# How a Nanobody Gets a Better Grip on a DUF2922 Domain

The target is a bacterial DUF2922 domain-containing protein, and the binder is a nanobody, a single antibody domain that reaches its target mainly through three loops, CDR1 to CDR3.

Target sequence: MFMVIIKWKDGTSSSMNLSIQHAPANPTEEDFKDLLTMTKAVVDTALNDGSFPGRSKKDLDTIEIITTSAN
Starting nanobody sequence: QVKLQQSGGGLVQPGGSLRLSCAASESVSGSNVMGWYRQAPGNQRELVATIAVRGMAIYADSVKGRFTISRDNAKNTVYLQMNNLEPGDTAVYYCNLFVVDYGGRETSYWGQGTQVTVSS

A model of the two together, with the target as the first chain:
């Protein structure tokens, strides 16, 4: 599981959790670019579906991907 | 204008399997991902799975271990193998193609939707 942080231009943020299945054991730079593109697609859909009330794509600043440590 | 044509779906018993397909009418330049979303009545559309050109995939927690996304780049087609289906998987499933062109412009294309019903 990894966390996606959506940072808005007004300095606030939102988050969502996603799961990778069959992740490469030794991820390459291209794998991280692919992960970012997939994450952008998921965030774009969530924005258009109203999952972040009052937000649209023009409010988006950055998307960050954070891998979570196991407890 | 890219068109997505979905096929598959239908009625199955719990524990059954289905395979969905979605073909894009043309290949696209730049970065792209294909994926599946689903929407049950009264709910927001939710992610099922996405897959990048090189095969890395993201799954919703509710389907991991049961569903497998794959793609055939030569055919511009994405597939969803759905195993061990449960009544909670009942929804309209939508194919998605998300493209980032060389100028950084992002475009989503959506298929027409296909009904999957899991019922005894």
């Amino acid at each position: 599981m990894f966390m996606v942080i959506i940072k808005w231009k007004d300095g606030t943020s939102s988050s969502m959790n996603l799961s990778i299945q069959h992740a490469p054991a030794n991820p390459t730079e291209e794998d991280f670019k692919d992960l970012l593109t997939m994450t952008k697609a998921v965030v774009d859909t969530a924005l258009n579906d109203g999952s972040f009330p009052g937000r649209s794509k023009k409010d988006l600043d950055t998307i960050e991907i954070i891998t979570t440590s196991a407890n | 204008q890219v068109k997505l044509q979905q096929s598959g779906g239908g009625l199955v018993q719990p524990g059954g399997s289905l395979r969905l397909s979605c073909a894009a009418s043309e290949s696209v330049s730049g970065s792209n991902v294909m994926g599946w979303y689903r929407q049950a009545p009264g709910n927001q559309r939710e992610l099922v799975a996405t897959i990048a050109v090189r095969g890395m995939a993201i799954y919703a927690d509710s389907v991991k271990g049961r569903f497998t996304i794959s793609r055939d780049n030569a055919k511009n087609t994405v597939y969803l193998q759905m195993n061990n289906l449960e009544p909670g998987d009942t929804a309209v499933y939508y194919c998605n193609l998300f493209v980032v062109d060389y100028g950084g412009r992002e475009t989503s294309y959506w298929g027409q939707g296909t009904q999957v019903t899991v019922s005894s």

Residues are numbered sequentially along each chain. The structures and outcomes below are all computed, and no experiment has tested any of them.

The modelled site on the target combines two surfaces. One is helical and mixes acids (Glu30, Asp31, Asp34, Asp44, Asp49), lysines (Lys33, Lys40) and greasy or neutral residues (Leu35, Thr37, Met38, Val42). The other is a strand running from Asn17 to Gln21, with Phe2 alongside and His22 and Pro24 just beyond.

In the starting nanobody, CDR2 lies across the middle. Its Met56 and Ile58 cover Met38 and neighboring greasy residues, while Arg54 pairs with Asp34. CDR1 offers Val33 to Thr37 and Met38. CDR3 places Phe98 by Lys40, Ala41 and Asp44. From the framework, Arg45 forms a salt bridge with Asp49.

Each variant below is compared with the working design, the best one so far.

## 1. Leucine in place of Phe98

Affinity after leucine replaces Phe98 is predicted to stand level with that of the working design, which stays unchanged. Phe98, in CDR3, rests against the target's Lys40, Ala41 and Asp44. Leucine keeps only the contact with Ala41. It is smaller but still greasy, which may be enough here. Nearby, the binder's Glu106 picks up a salt bridge with Lys40, which may help offset the lost packing.

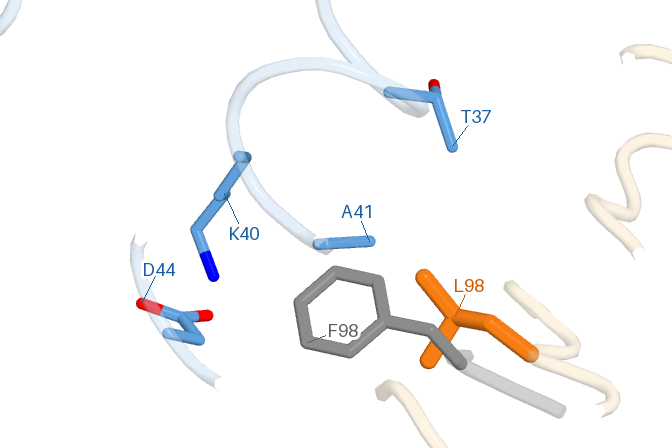
Leucine (orange) in place of Phe98 (gray), with target residues Thr37, Lys40, Ala41 and Asp44 in blue. Only one of the repeated predictions is pictured each time, with dashes for its possible hydrogen bonds; only those that persist from model to model count as bonds in the text.

## 2. Threonine in place of Arg54, serine in place of Phe98

Introduce threonine for Arg54 and serine for Phe98, and what you get is a predicted decline in binding, so neither replacement is kept. In CDR2, Arg54 packs on Glu30 and forms a salt bridge with Asp34. Threonine still hydrogen-bonds to Asp34 but carries no charge to pair with it. In CDR3, serine has little more than a glancing contact with Ala41. Losing a positive charge beside acids is a likely cost, but the two replacements come together and their shares can't be separated.

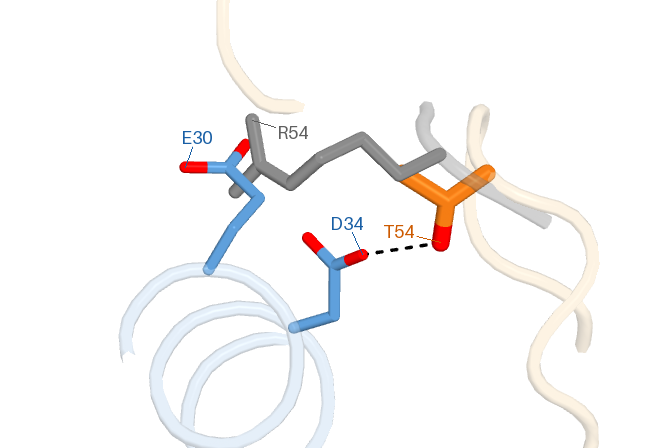
Threonine in place of Arg54, with target residues Glu30 and Asp34.

## 3. Arginine in place of Ser31

Binding strength for the variant with arginine in place of Ser31 seems higher than for the working design, by the model's estimate, and arginine is carried forward. Ser31, in CDR1, only grazes Thr37. Arginine forms salt bridges with Glu30 and Asp34 and packs on Lys33 and Thr37. Lys33 is also positive, so one neighbor is unfavorable, but the two acids probably outweigh it.

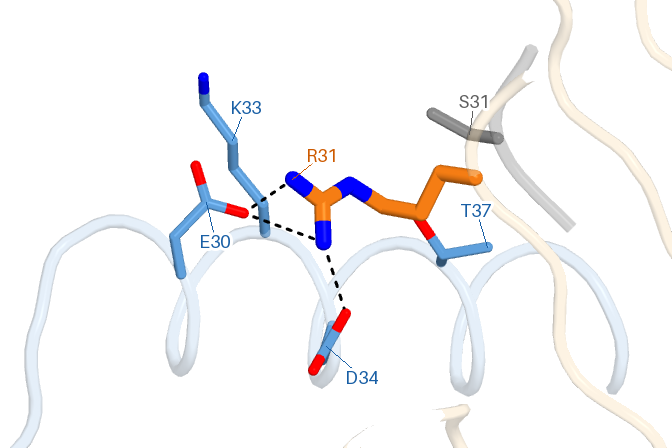
Arginine in place of Ser31, with target residues Glu30, Lys33, Asp34 and Thr37.

## 4. Isoleucine in place of Met56

According to the prediction, the variant with isoleucine in place of Met56 binds the target no differently from the working design, and Met56 stays. This CDR2 residue lies over Pro24, Asp31, Leu35 and Met38. Isoleucine keeps Pro24 and Met38, and trades Asp31 and Leu35 for Asp34. One greasy side chain stands in for another, which plausibly explains the small effect.

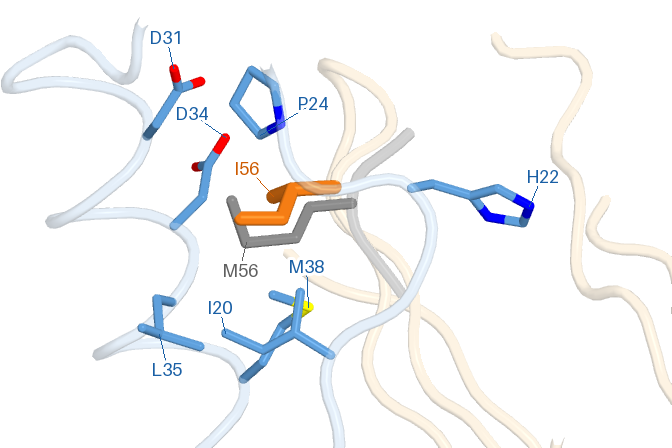
Isoleucine in place of Met56, with target residues Ile20, His22, Pro24, Asp31, Asp34, Leu35 and Met38.

## 5. Leucine in place of Ile58

With leucine in place of Ile58, the binder likely ranks alongside the working design, so isoleucine remains. Ile58, near the end of CDR2, packs on Phe2, Leu18 and Met38. Leucine holds on to Phe2 and Met38 and exchanges Leu18 for Ile20 and Leu35. The two side chains are equally greasy and the same size, so this pocket seems to accept either.

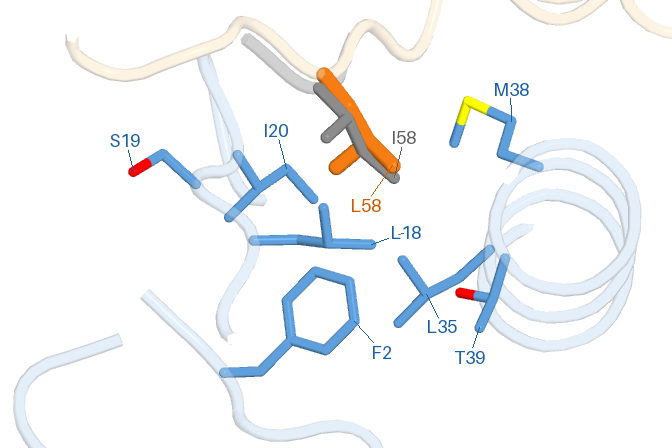
Leucine in place of Ile58, with target residues Phe2, Leu18, Ser19, Ile20, Leu35, Met38 and Thr39.

## 6. Serine in place of Arg31, alanine in place of Val33, leucine in place of Ile58

Affinity after these three replacements is predicted to stand level with that of the working design, which is retained. Serine gives up the Arg31 salt bridges with Glu30 and Asp34, and alanine keeps Met38 but loses Thr37. Leucine again packs on Phe2, Ile20 and Met38. Given what Arg31 adds in variant 3, a drop might be expected. The contacts don't settle why none is predicted, though the binder's Arg54 does gain a hydrogen bond to the backbone of Glu30.

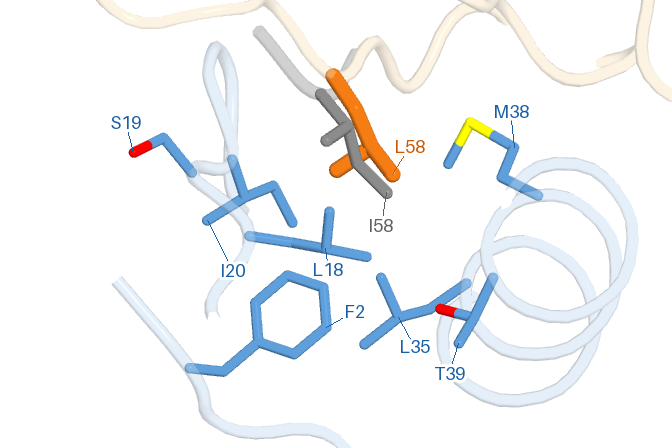
Leucine in place of Ile58, one of three replacements here, with target residues Phe2, Leu18, Ser19, Ile20, Leu35, Met38 and Thr39.

## 7. Valine in place of Ile51

Introduce valine for Ile51 and what you get is no predicted shift in binding; isoleucine stays. Ile51 belongs to CDR2 but has only a marginal contact with Met38, and valine has the same. A slightly smaller greasy side chain changes little where the target is hardly touched.

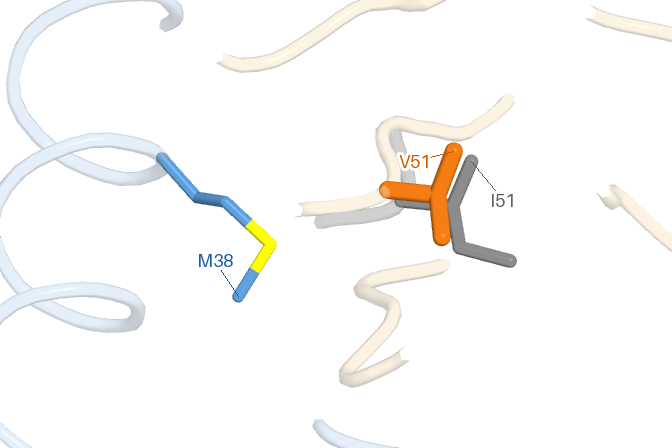
Valine in place of Ile51, with target residue Met38.

## 8. Tryptophan in place of Ile51, arginine in place of Phe98, glycine in place of Ser108

Binding strength for this triple variant seems lower than for the working design, again as a prediction, and none of the three is kept. Tryptophan reaches His22 from CDR2. In CDR3, arginine forms a salt bridge with Asp44 and still packs on Lys40 and Ala41, but it loses Thr37. Glycine drops a slight contact with Asp44. Arginine's positive charge also sits against Lys40, a possible penalty, yet the contacts alone can't say which replacement does the harm.

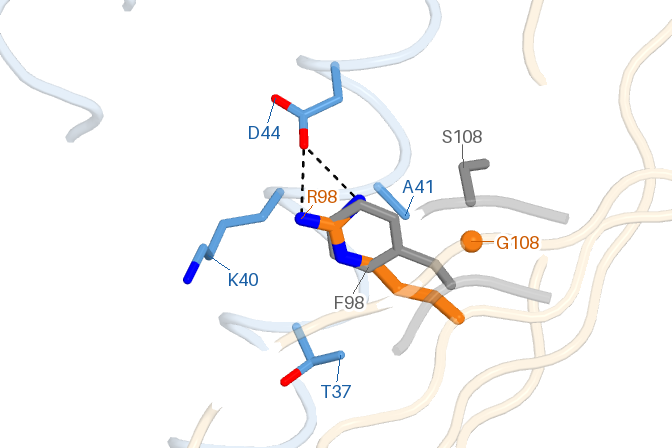
Arginine in place of Phe98 and glycine in place of Ser108, with target residues Thr37, Lys40, Ala41 and Asp44.

## 9. Aspartate in place of Met56

According to the prediction, the variant with aspartate in place of Met56 binds the target no differently from the working design, and methionine is retained. This is a surprise. Aspartate loses all of methionine's packing on Pro24, Asp31, Leu35 and Met38, and its negative charge lies near Asp31 and Asp34. Both changes look unfavorable, and the contacts offer no explanation for the level result.

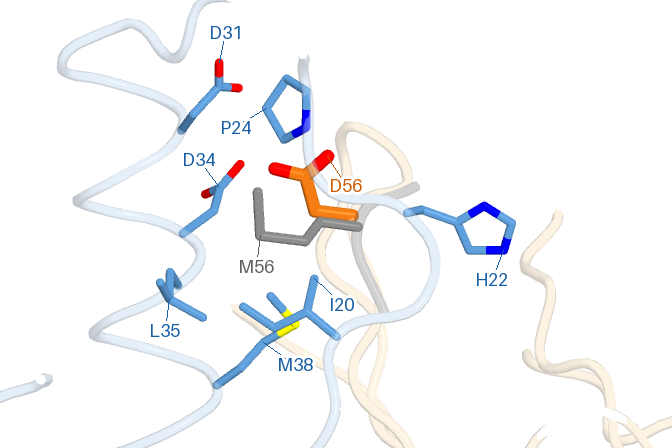
Aspartate in place of Met56, with target residues Ile20, His22, Pro24, Asp31, Asp34, Leu35 and Met38.

## 10. Tyrosine in place of Arg31, asparagine in place of Ala52, threonine in place of Glu106

With these three replacements, the binder likely ranks below the working design, so all are dropped. Tyrosine hydrogen-bonds to Asp34 and packs on Thr37, but it can't form Arg31's salt bridges. In CDR2, asparagine also hydrogen-bonds to Asp34 and keeps Met38. In CDR3, threonine loses the salt bridge between Glu106 and Lys40. Lost charge pairing is a reasonable suspect, though no single replacement can be blamed.

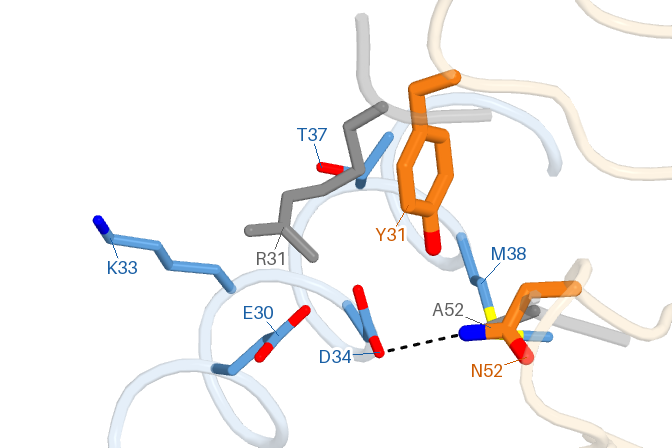
Tyrosine in place of Arg31 and asparagine in place of Ala52, with target residues Glu30, Lys33, Asp34, Thr37 and Met38.

## 11. Isoleucine in place of Met56, leucine in place of Ile58, leucine in place of Phe98

Affinity after these three replacements is predicted to stand above that of the working design, and all three are carried forward. Isoleucine packs on Ile20, Pro24, Asp31 and Met38, and Leu58 on Phe2, Ile20 and Met38. Leu98 only skims Thr37 and Ala41. Around them, the binder's Leu47 gains Leu18, and Arg54 pairs with Glu30 rather than Asp31. Each replacement alone is level in its earlier test, so the gain belongs to the set; a better joint fit against the greasy strand is one possible reason.

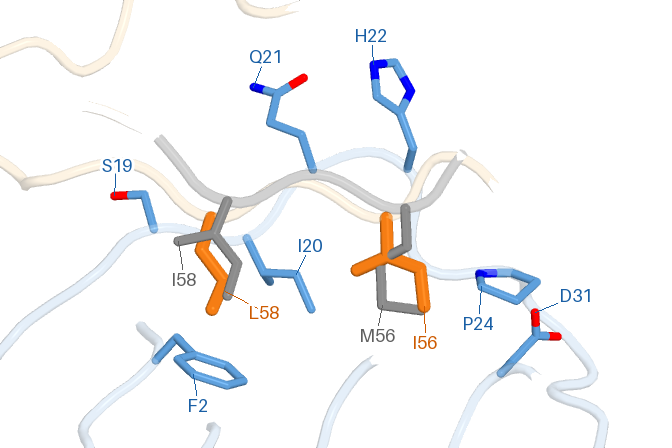
Isoleucine in place of Met56 and leucine in place of Ile58, with target residues Phe2, Ser19, Ile20, Gln21, His22, Pro24 and Asp31.

## 12. Serine in place of Arg31

Introduce serine for Arg31 and what you get is a predicted decline in binding, so arginine stays. The salt bridges with Glu30 and Asp34 disappear, as does the packing on Lys33 and Thr37, leaving a faint contact with Asp34. This is the reverse of variant 3 in a changed design, and it supports the same inference: a positive charge suits this acidic patch.

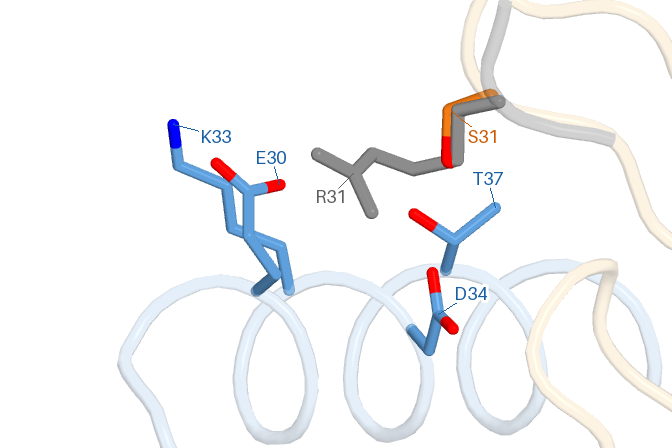
Serine in place of Arg31, with target residues Glu30, Lys33, Asp34 and Thr37.

## 13. Valine in place of Thr50, tyrosine in place of Gly55

Binding strength for this double variant seems higher than for the working design, according to the model, and both replacements are carried forward. Thr50, at the start of CDR2, only brushes Met38 and Val42; valine packs on both. Tyr55 gains a hydrogen bond to His22, made by its backbone rather than its ring. Swapping a polar side chain for a greasy one beside Met38 and Val42 makes sense, but the pair is tested only together.

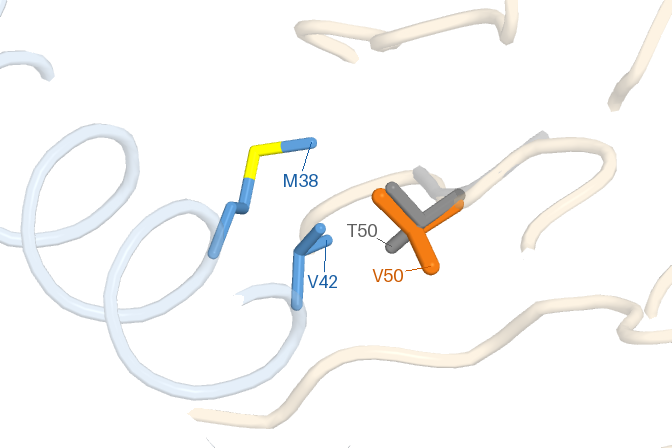
Valine in place of Thr50, with target residues Met38 and Val42.

## 14. Tyrosine in place of Glu106

According to the prediction, the variant with tyrosine in place of Glu106 binds the target worse than the working design, and glutamate is retained. Glu106, in CDR3, forms a salt bridge with Lys40 but also sits near the like-charged Asp44. Tyrosine escapes that repulsion and packs on Lys40, yet has no charge to pair with it. The salt bridge probably matters more than the repulsion.

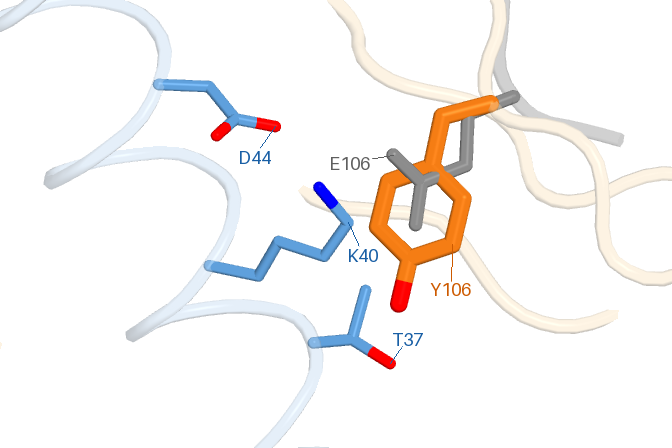
Tyrosine in place of Glu106, with target residues Thr37, Lys40 and Asp44.

## 15. Phenylalanine in place of Tyr55, valine in place of Ala57

With these two CDR2 replacements, the binder likely ranks far below the working design, and both are rejected. Phenylalanine loses the backbone hydrogen bond to His22. Valine keeps Ala57's backbone pairing with Gln21 and adds packing on His22. Elsewhere, Val33 loses Thr37 and Tyr37 loses Thr45. These losses fit a decline, but they don't fully account for its size or show which replacement is responsible.

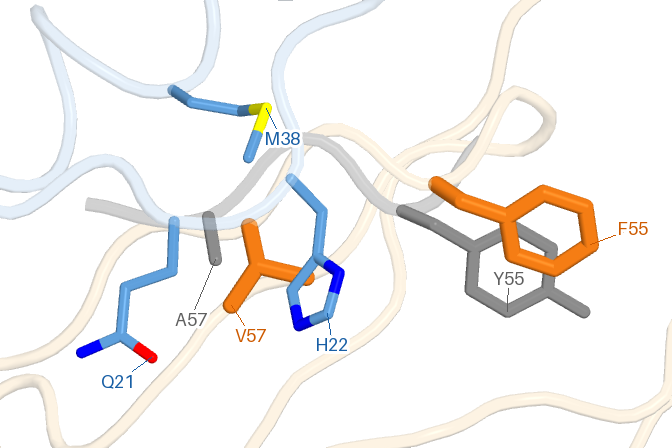
Phenylalanine in place of Tyr55 and valine in place of Ala57, with target residues Gln21, His22 and Met38.

## 16. Serine in place of Arg31, alanine in place of Val33, methionine in place of Ile56

Affinity after these three replacements is predicted to stand far below that of the working design, which is kept. Serine loses both salt bridges, as in variant 12. Alanine still touches Thr37 and Met38, and methionine covers everything isoleucine did, plus Leu35. Arg54 loses its salt bridge with Glu30, and Tyr55 its hydrogen bond to His22. Losing Arg31 probably contributes, but the rest of the drop can't be assigned.

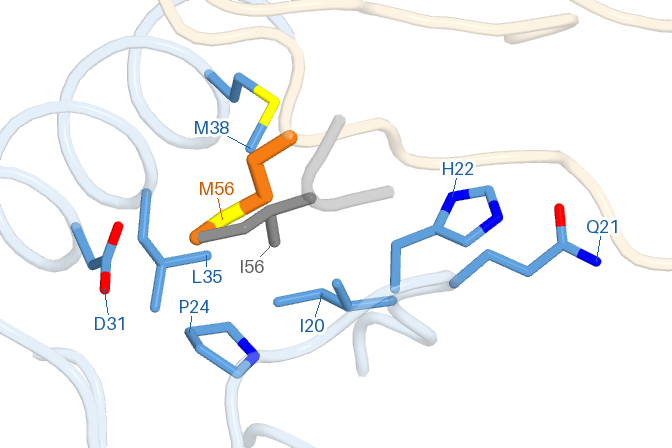
Methionine in place of Ile56, with target residues Ile20, Gln21, His22, Pro24, Asp31, Leu35 and Met38.

## The best design

The best design is the one from variant 13. It differs from the start by Arg31, Val50, Tyr55, Ile56, Leu58 and Leu98. It is predicted to bind far better than the starting nanobody, and the model is confident in its interface.

Best nanobody sequence: QVKLQQSGGGLVQPGGSLRLSCAASESVSGRNVMGWYRQAPGNQRELVAVIAVRYIALYADSVKGRFTISRDNAKNTVYLQMNNLEPGDTAVYYCNLLVVDYGGRETSYWGQGTQVTVSS

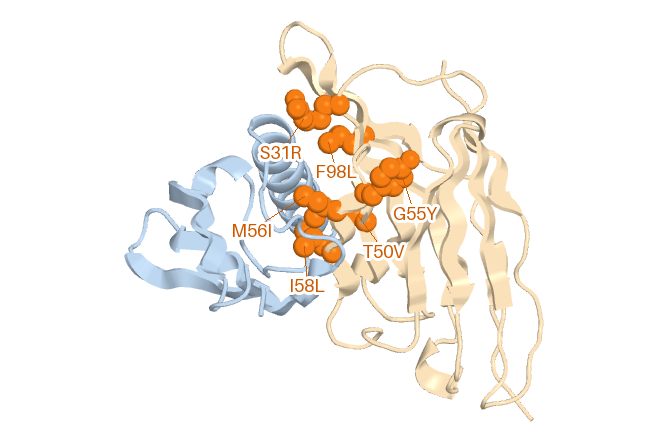
The whole complex, with the target in pale blue, the binder in pale orange and the side chains that differ from the start as orange spheres.

## What this target wants from a binder

The predictions favor a positive charge at position 31, facing Glu30 and Asp34. Arginine helps when it arrives and costs binding when it alone is removed, although one combination without it holds level. Arg54 faces the same acids and is best kept, though its only replacement is tested alongside another.

Position 106 favors a negative charge for Lys40: tyrosine alone is worse, and threonine appears only in a weaker combination.

The middle of CDR2 favors compact greasy side chains against Met38, Ile20 and Phe2. Isoleucine at 56 and leucine at 58 work well as part of a set with Leu98, but neither helps alone, and position 56 even tolerates aspartate in an earlier design. Valine at 50 suits Met38 and Val42, with its credit shared with Tyr55. At 98, leucine does as well as phenylalanine, while serine and arginine appear only in weaker combinations.

Avoid giving up the charge pairs at 31 and 106, and be wary of changing 55 and 57 together. Arg45, opposite Asp49, is never varied, so its importance remains an expectation from its salt bridge.